The target is a leucine-rich repeat-containing protein from Actinomycetes.

Target sequence: MALEHLELWLGVESYGGDHTVADLDGILSGARLPALRRLGLRNSEQQDEVAAAVAAAPVVARLEALSLGMGTLSDRGAEALLSGQPLTHLSALDLGHHFLSDAMAARLRSALPGVAVDVSDQQADDDWLYTAVSE

Starting minibinder: DDDDDDDELSRLEIEVEYDEETDEKTVEIEVTRGNETYTDTKTIDIDEDLLEILEILIKKIRSIRIRAYFR

Predicted starting complex, target first:
Amino acid sequence: MALEHLELWLGVESYGGDHTVADLDGILSGARLPALRRLGLRNSEQQDEVAAAVAAAPVVARLEALSLGMGTLSDRGAEALLSGQPLTHLSALDLGHHFLSDAMAARLRSALPGVAVDVSDQQADDDWLYTAVSE
Amino acid sequence: DDDDDDDELSRLEIEVEYDEETDEKTVEIEVTRGNETYTDTKTIDIDEDLLEILEILIKKIRSIRIRAYFR
Repeated sequence: MALEHLELWLGVESYGGDHTVADLDGILSGARLPALRRLGLRNSEQQDEVAAAVAAAPVVARLEALSLGMGTLSDRGAEALLSGQPLTHLSALDLGHHFLSDAMAARLRSALPGVAVDVSDQQADDDWLYTAVSE
Repeated sequence: DDDDDDDELSRLEIEVEYDEETDEKTVEIEVTRGNETYTDTKTIDIDEDLLEILEILIKKIRSIRIRAYFR
């Protein structure tokens, strides 16, 4: 059986995320999961760092769908993502539940016109960031 | 009979949680084969590369949910 779709929810309820980006290397290299077509790395308190790693990750060239939502994604992470490898081959980019500015959300849609970019559920501009799922 | 002719793994869900009061980590595994879902951990026959990746995640991260879908 070939793994085609993998979703991770990376939150830590009480202490923030204790994962590191290096923990994802086996996935991001693309060499060990050759059939992977859909990848979600969601609900991270380090979502900007995850996005930056994804921006350089070899696996992305084979993906049809990428999800980086439900976490603390801000303009910094989105900037890193757009500064990396092309994402125009994706059919979908799901960033639902995020802390992006209106300007960055518009920039993502403009840069990826053939991609179903989901920037729904923009979070209020508070003093702290939070994930969608804390359990 | 044939609603489950190919009794192959279609979905694996793993949930890791950490209880700070007891300093205990729990791992729950749910396996779907055909149309049936089990909480059986003994006979998960997955690729060695995926197993190694999952073992790293389960060992290192105190709170993570993983869903893997197979064809």

All structures and outcomes here were computed from predictions of the complex, not measured.

The first variant made two edits to the binder's last strand, R67→K and F70→R. Swapped into the parent sequence (the best design so far, replaced only by an improvement), they severely impaired predicted binding. R67 had made a backbone hydrogen bond with target E7 and lain against target W9, while F70 rested on target M1 and L3. Putting a charge against those greasy residues may have been costly, but the variant had no reliable pose to inspect.

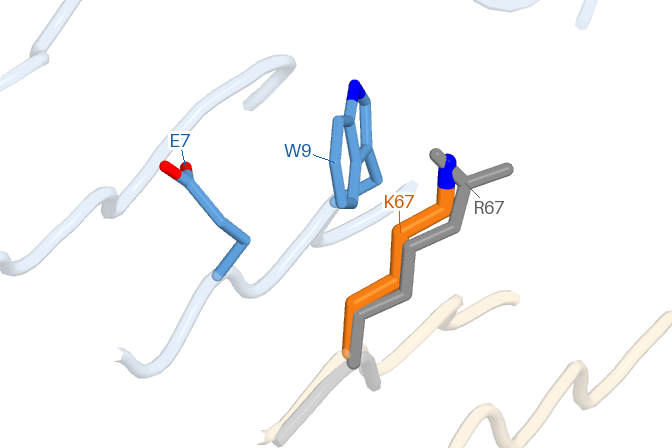
R67→K beside target E7 and W9, with the old side chain in gray, the new one in orange and target residues in blue. Each close-up shows one of several predicted models, with close polar atoms joined by dashes; the text counts only contacts that most of the models share.

With E20→T and E52→D, the predicted hold on the target was neither firmer nor looser. Position 20, in a loop, only grazed the target either way. On the binder's helix, D52 kept the salt bridge that E52 had made with target R32, so the shorter acid apparently still reached.

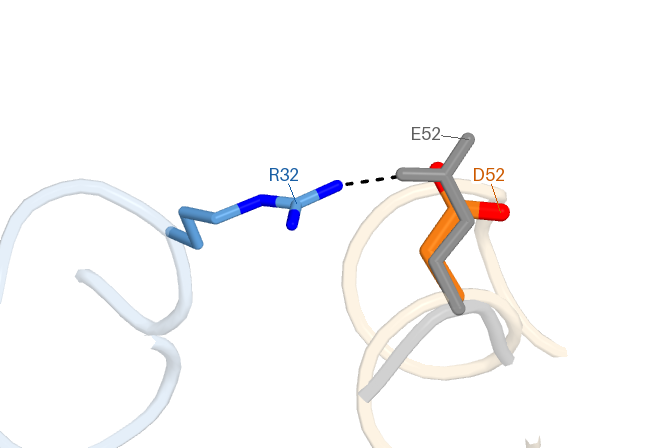
E52→D with target R32.

I64→L and A68→N appeared highly detrimental to modelled binding. Both sat in the last strand, where I64 had leaned on target L10 and A68 had brushed target L3, H5 and L6. No trustworthy pose emerged, though a larger, polar asparagine might fit poorly beside those leucines.

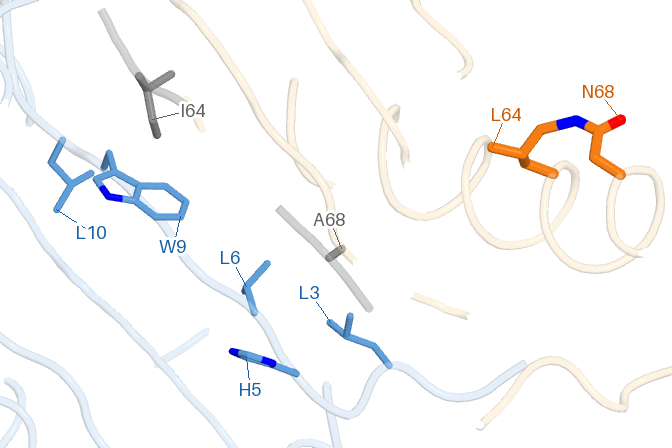
I64→L and A68→N laid onto the earlier pose, with target L3, H5, L6, W9 and L10.

Once E52→G, R62→K, I66→F and A68→G were introduced, the design became a much weaker predicted binder. G52 gave up the salt bridge to target R32. The bulkier F66 reached target L6 as well as L8, but binder L57 lost L8, and binder R71 lost its backbone bond to target A2. Crowding at 66 and a floppy glycine at 68 could both have unsettled the strand.

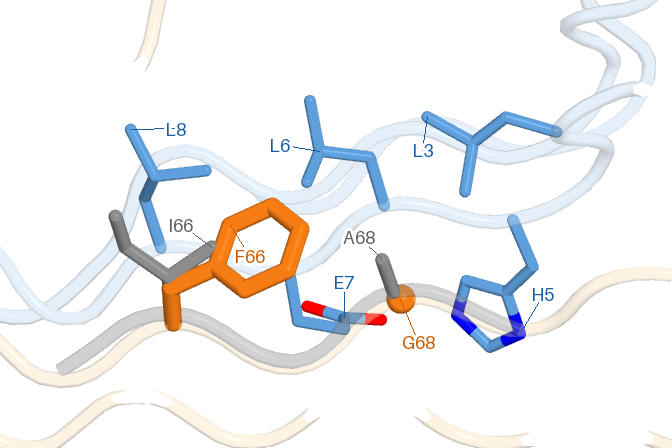
I66→F and A68→G with target L3, H5, L6, E7 and L8.

Next came I53→V and R62→K, which did not appreciably alter predicted binding. Though a carbon smaller, V53 still nestled against target G26, I27, R32 and L33. In the loop after the helix, K62 picked up target G16 and D18, with no evident net benefit.

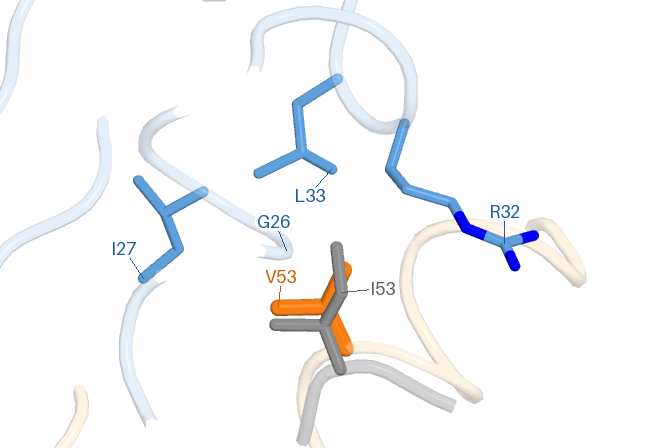
I53→V with target G26, I27, R32 and L33.

L9→N, D49→R, K60→F and R62→D left the modelled grip far looser than that of the parent sequence. R49 replaced a salt bridge to target R32 with a pairing of like charges, and F60 scarcely met target D23, where lysine had rested. The pose shifted, and binder Y69 lost its backbone bond to target E4. The charge reversal at 49 was a plausible culprit, though not tested alone.

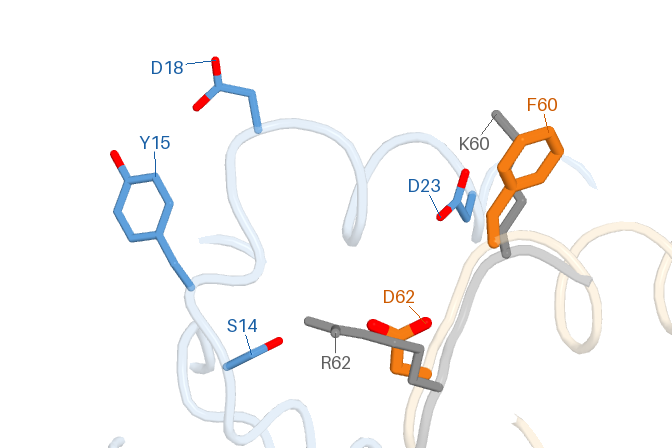
R62→D and K60→F with target S14, Y15, D18 and D23.

The combination of L9→M, D49→E, K60→A and I61→K appeared inconsequential for predicted binding. E49 preserved the salt bridge to target R32. A60 let go of target D23 but made a backbone bond with target S14, while K61 lay against target L10 and formed a salt bridge with target E13. Gains and losses may have cancelled out.

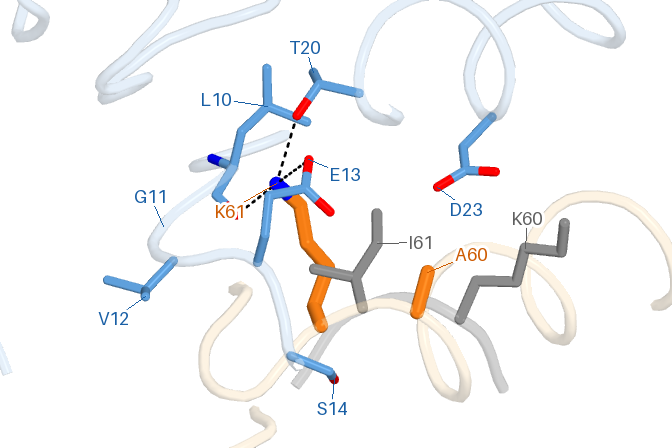
I61→K and K60→A with target L10, G11, V12, E13, S14, T20 and D23.

After Y18→N and R67→L, the design was a weaker predicted binder. Position 18 had no lasting contact with the target, and L67 kept both the backbone bond to target E7 and the contact with target W9. Binder I53 slipped off target R32, but the contacts explained little. Arginine's positive charge may suit a spot beside an acid and an aromatic ring.

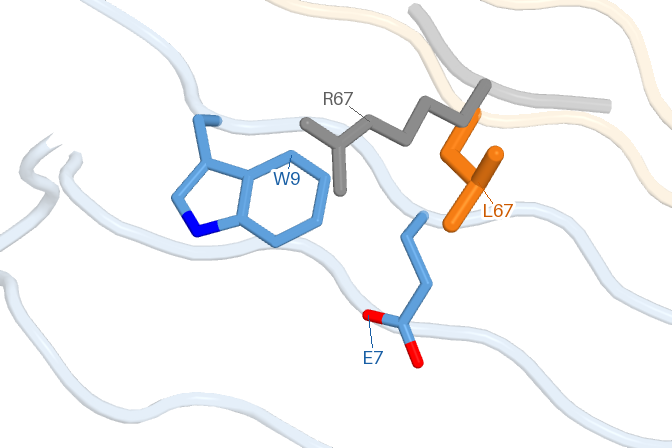
R67→L with target E7 and W9.

Swapped in together, E17→I, K60→R, I61→F and S63→D boosted predicted binding, and this variant became the parent sequence. R60 formed a salt bridge with target D23 and also met target Y15. F61 settled against target L10, T20 and D23, where isoleucine had made only glancing contact. I17 and D63 touched little or nothing, so the charge pair and the larger ring were the likeliest contributors, although neither was isolated.

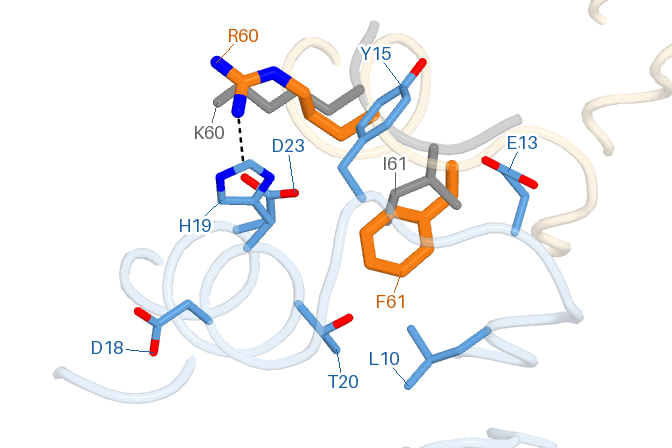
I61→F and K60→R with target L10, E13, Y15, D18, H19, T20 and D23.

With R67→Q and A68→D, the computed hold was much looser than that of the parent sequence. The binder adopted a different pose, in which neither position stayed on the target and the backbone bond to target E7 was gone. Burying an aspartate near target L3 and L6 would probably be expensive.

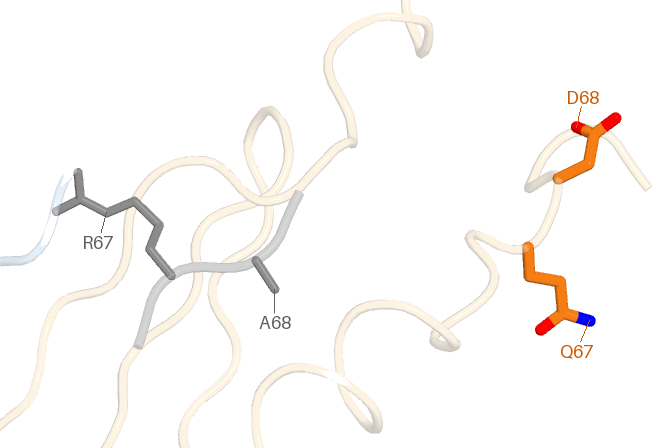
R67→Q and A68→D, with the earlier binder laid onto the new pose and no target residue near enough to draw.

R60→L, F61→Y, Y69→T and R71→I appeared very damaging to predicted binding. Leucine could not replace R60's salt bridge to target D23, and tyrosine added a hydroxyl to the ring that had rested on target L10. The other two edits altered strand residues that had paired with target A2, E4 and H5. Without a dependable pose, the causes could not be separated.

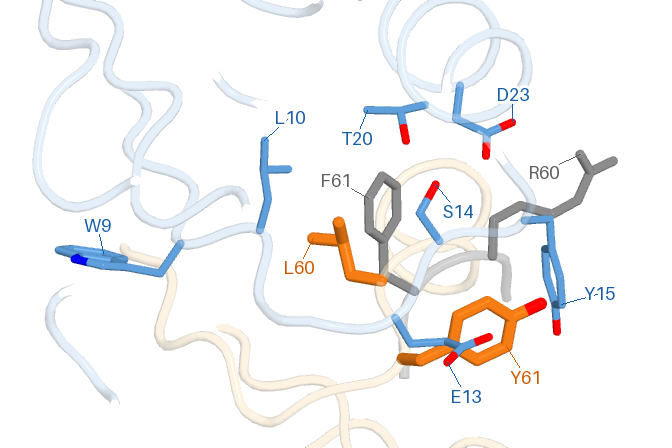
F61→Y and R60→L laid onto the earlier pose, with target W9, L10, E13, S14, Y15, T20 and D23.

Once R65→Q and Y69→S were introduced, the design was predicted to bind neither more tightly nor more weakly. Q65 kept its backbone bond and its contact with target W9. S69 lost the tyrosine's packing against target H5 but retained the backbone bonds to target E4 and H5. These positions seemed to work mainly through the main chain.

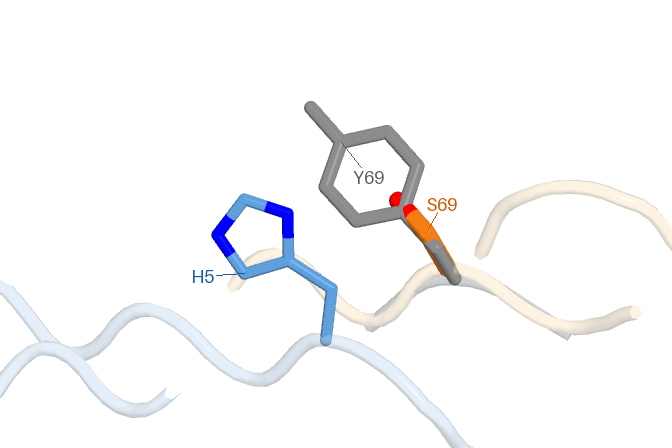
Y69→S with target H5.

The loop edits T41→E and I46→V improved predicted binding and were carried into the parent sequence. Neither position was in sustained contact with the target before or after. Elsewhere, binder R62 gained contact with target S14, and binder F70 with target A2. The effect was presumably indirect, and the contacts did not reveal its cause.

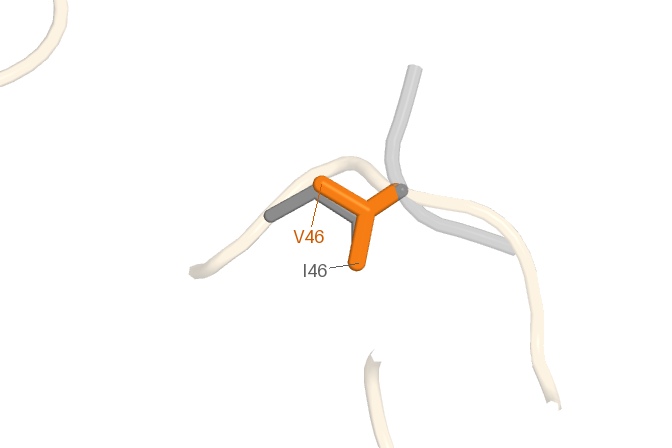
I46→V, with no target residue near enough to draw.

For L9→I and D63→N, the modelled hold matched that of the parent sequence. I9 stayed clear of the target, and N63, like the aspartate, only skimmed target W9, L10 and G11. Binder residues 60 to 62 lost their links to target V12, E13 and S14, suggesting that these were dispensable.

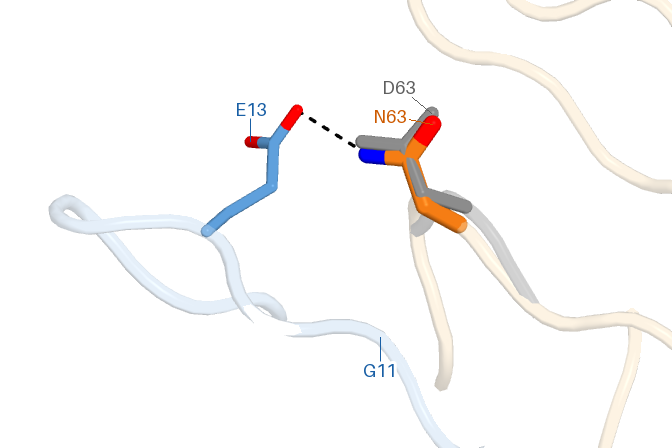
D63→N with target G11 and E13.

E20→P and D40→N appeared immaterial to predicted binding. Both loop positions remained off the interface. The same links to target V12, E13 and S14 disappeared, again at no clear cost.

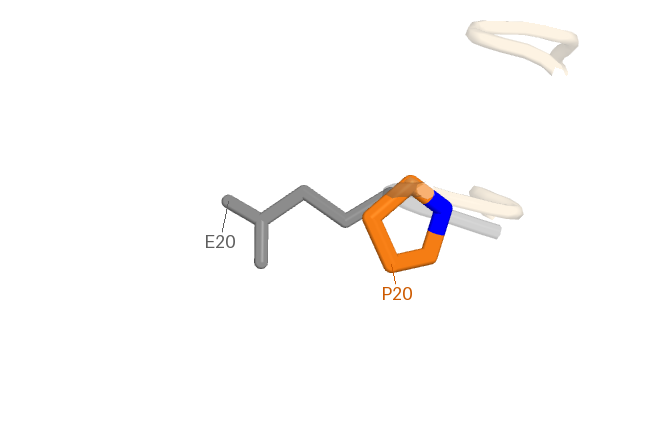
E20→P, with no target residue near enough to draw.

With L51→K and I56→N in the helix, the design was neither a tighter nor a weaker predicted binder. Position 51 never engaged the target, and N56 largely withdrew from target D23, which isoleucine had touched. A hydrophobic contact with an acid probably had little to offer.

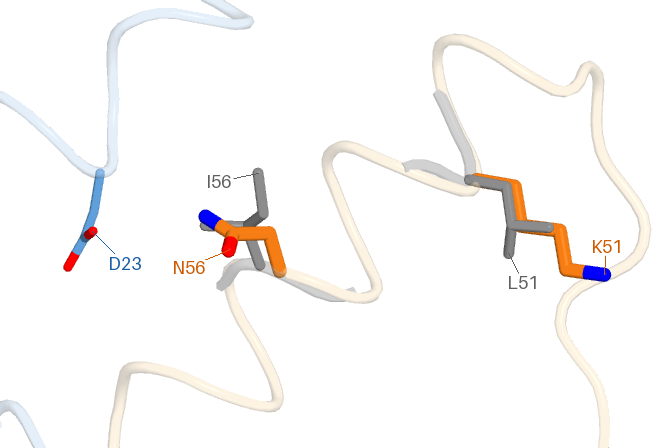
I56→N and L51→K with target D23.

Swapped into the parent sequence as a pair, E20→P and D63→N left predicted binding about the same. This time binder P20 and Y18 met target Y15, while N63 remained peripheral. Binder R60 traded its bond to target S14 for one to target D18. This stretch of the target seemed to accept several arrangements equally well.

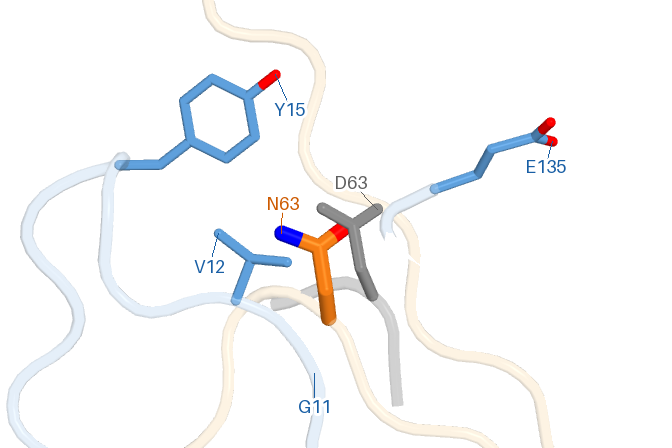
D63→N with target G11, V12, Y15 and E135.

I66→A and A68→S made the predicted hold far looser. A66 hardly reached target L8, which isoleucine had covered, and S68 put a hydroxyl near target L3 and L6. Binder L50 and L57 also lost target L33 and L8, respectively. Hollowing out the hydrophobic center may have loosened the helix along with the strand.

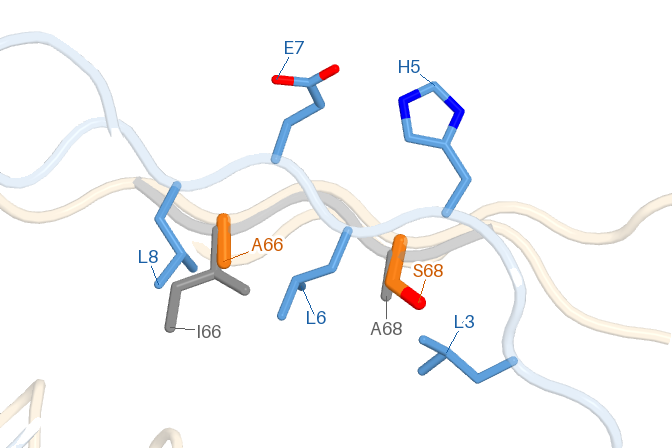
A68→S and I66→A with target L3, H5, L6, E7 and L8.

The best design overall carried E17→I, T41→E, I46→V, K60→R, I61→F and S63→D. It had a confidently modelled interface and was predicted to bind better than the starting design.

Final sequence: DDDDDDDELSRLEIEVIYDEETDEKTVEIEVTRGNETYTDEKTIDVDEDLLEILEILIKRFRDIRIRAYFR

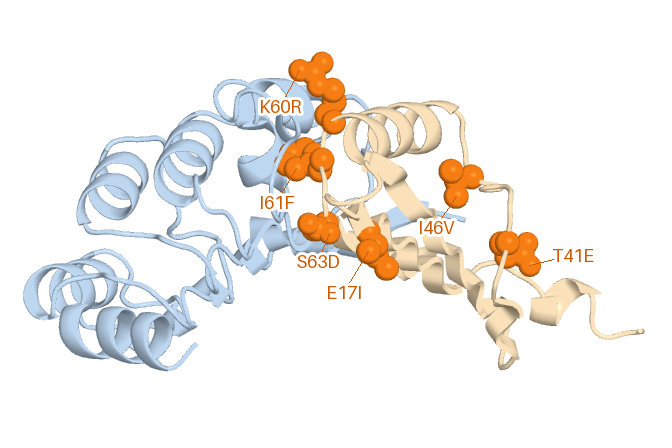
The final complex, with the target in pale blue, the binder in pale orange and side chains changed from the start as orange spheres.

For this target, the predictions favor a binder strand that pairs with target A2 through W9, using the backbone of binder positions 65, 67, 69 and 71. Side chains at 65 and 69 had some freedom. The safest choices along the rest were I64, I66, R67, A68 and F70: hydrophobic residues against target M1, L3, L8 and L10, arginine beside target E7 and W9, and a small nonpolar residue at 68. Every variant that changed one of these fared worse, though always with other edits present.

On the helix, the predictions favor hydrophobic residues at 50, 53 and 57, facing target L3, L8, I27 and L33, and acids of either length at 49 and 52 for target R32. Arginine at 60 for target D23 and phenylalanine at 61 for target L10 belonged to an improved combination. They argue against a positive charge facing R32, polar residues or glycine at 68, and a much larger or smaller side chain at 66.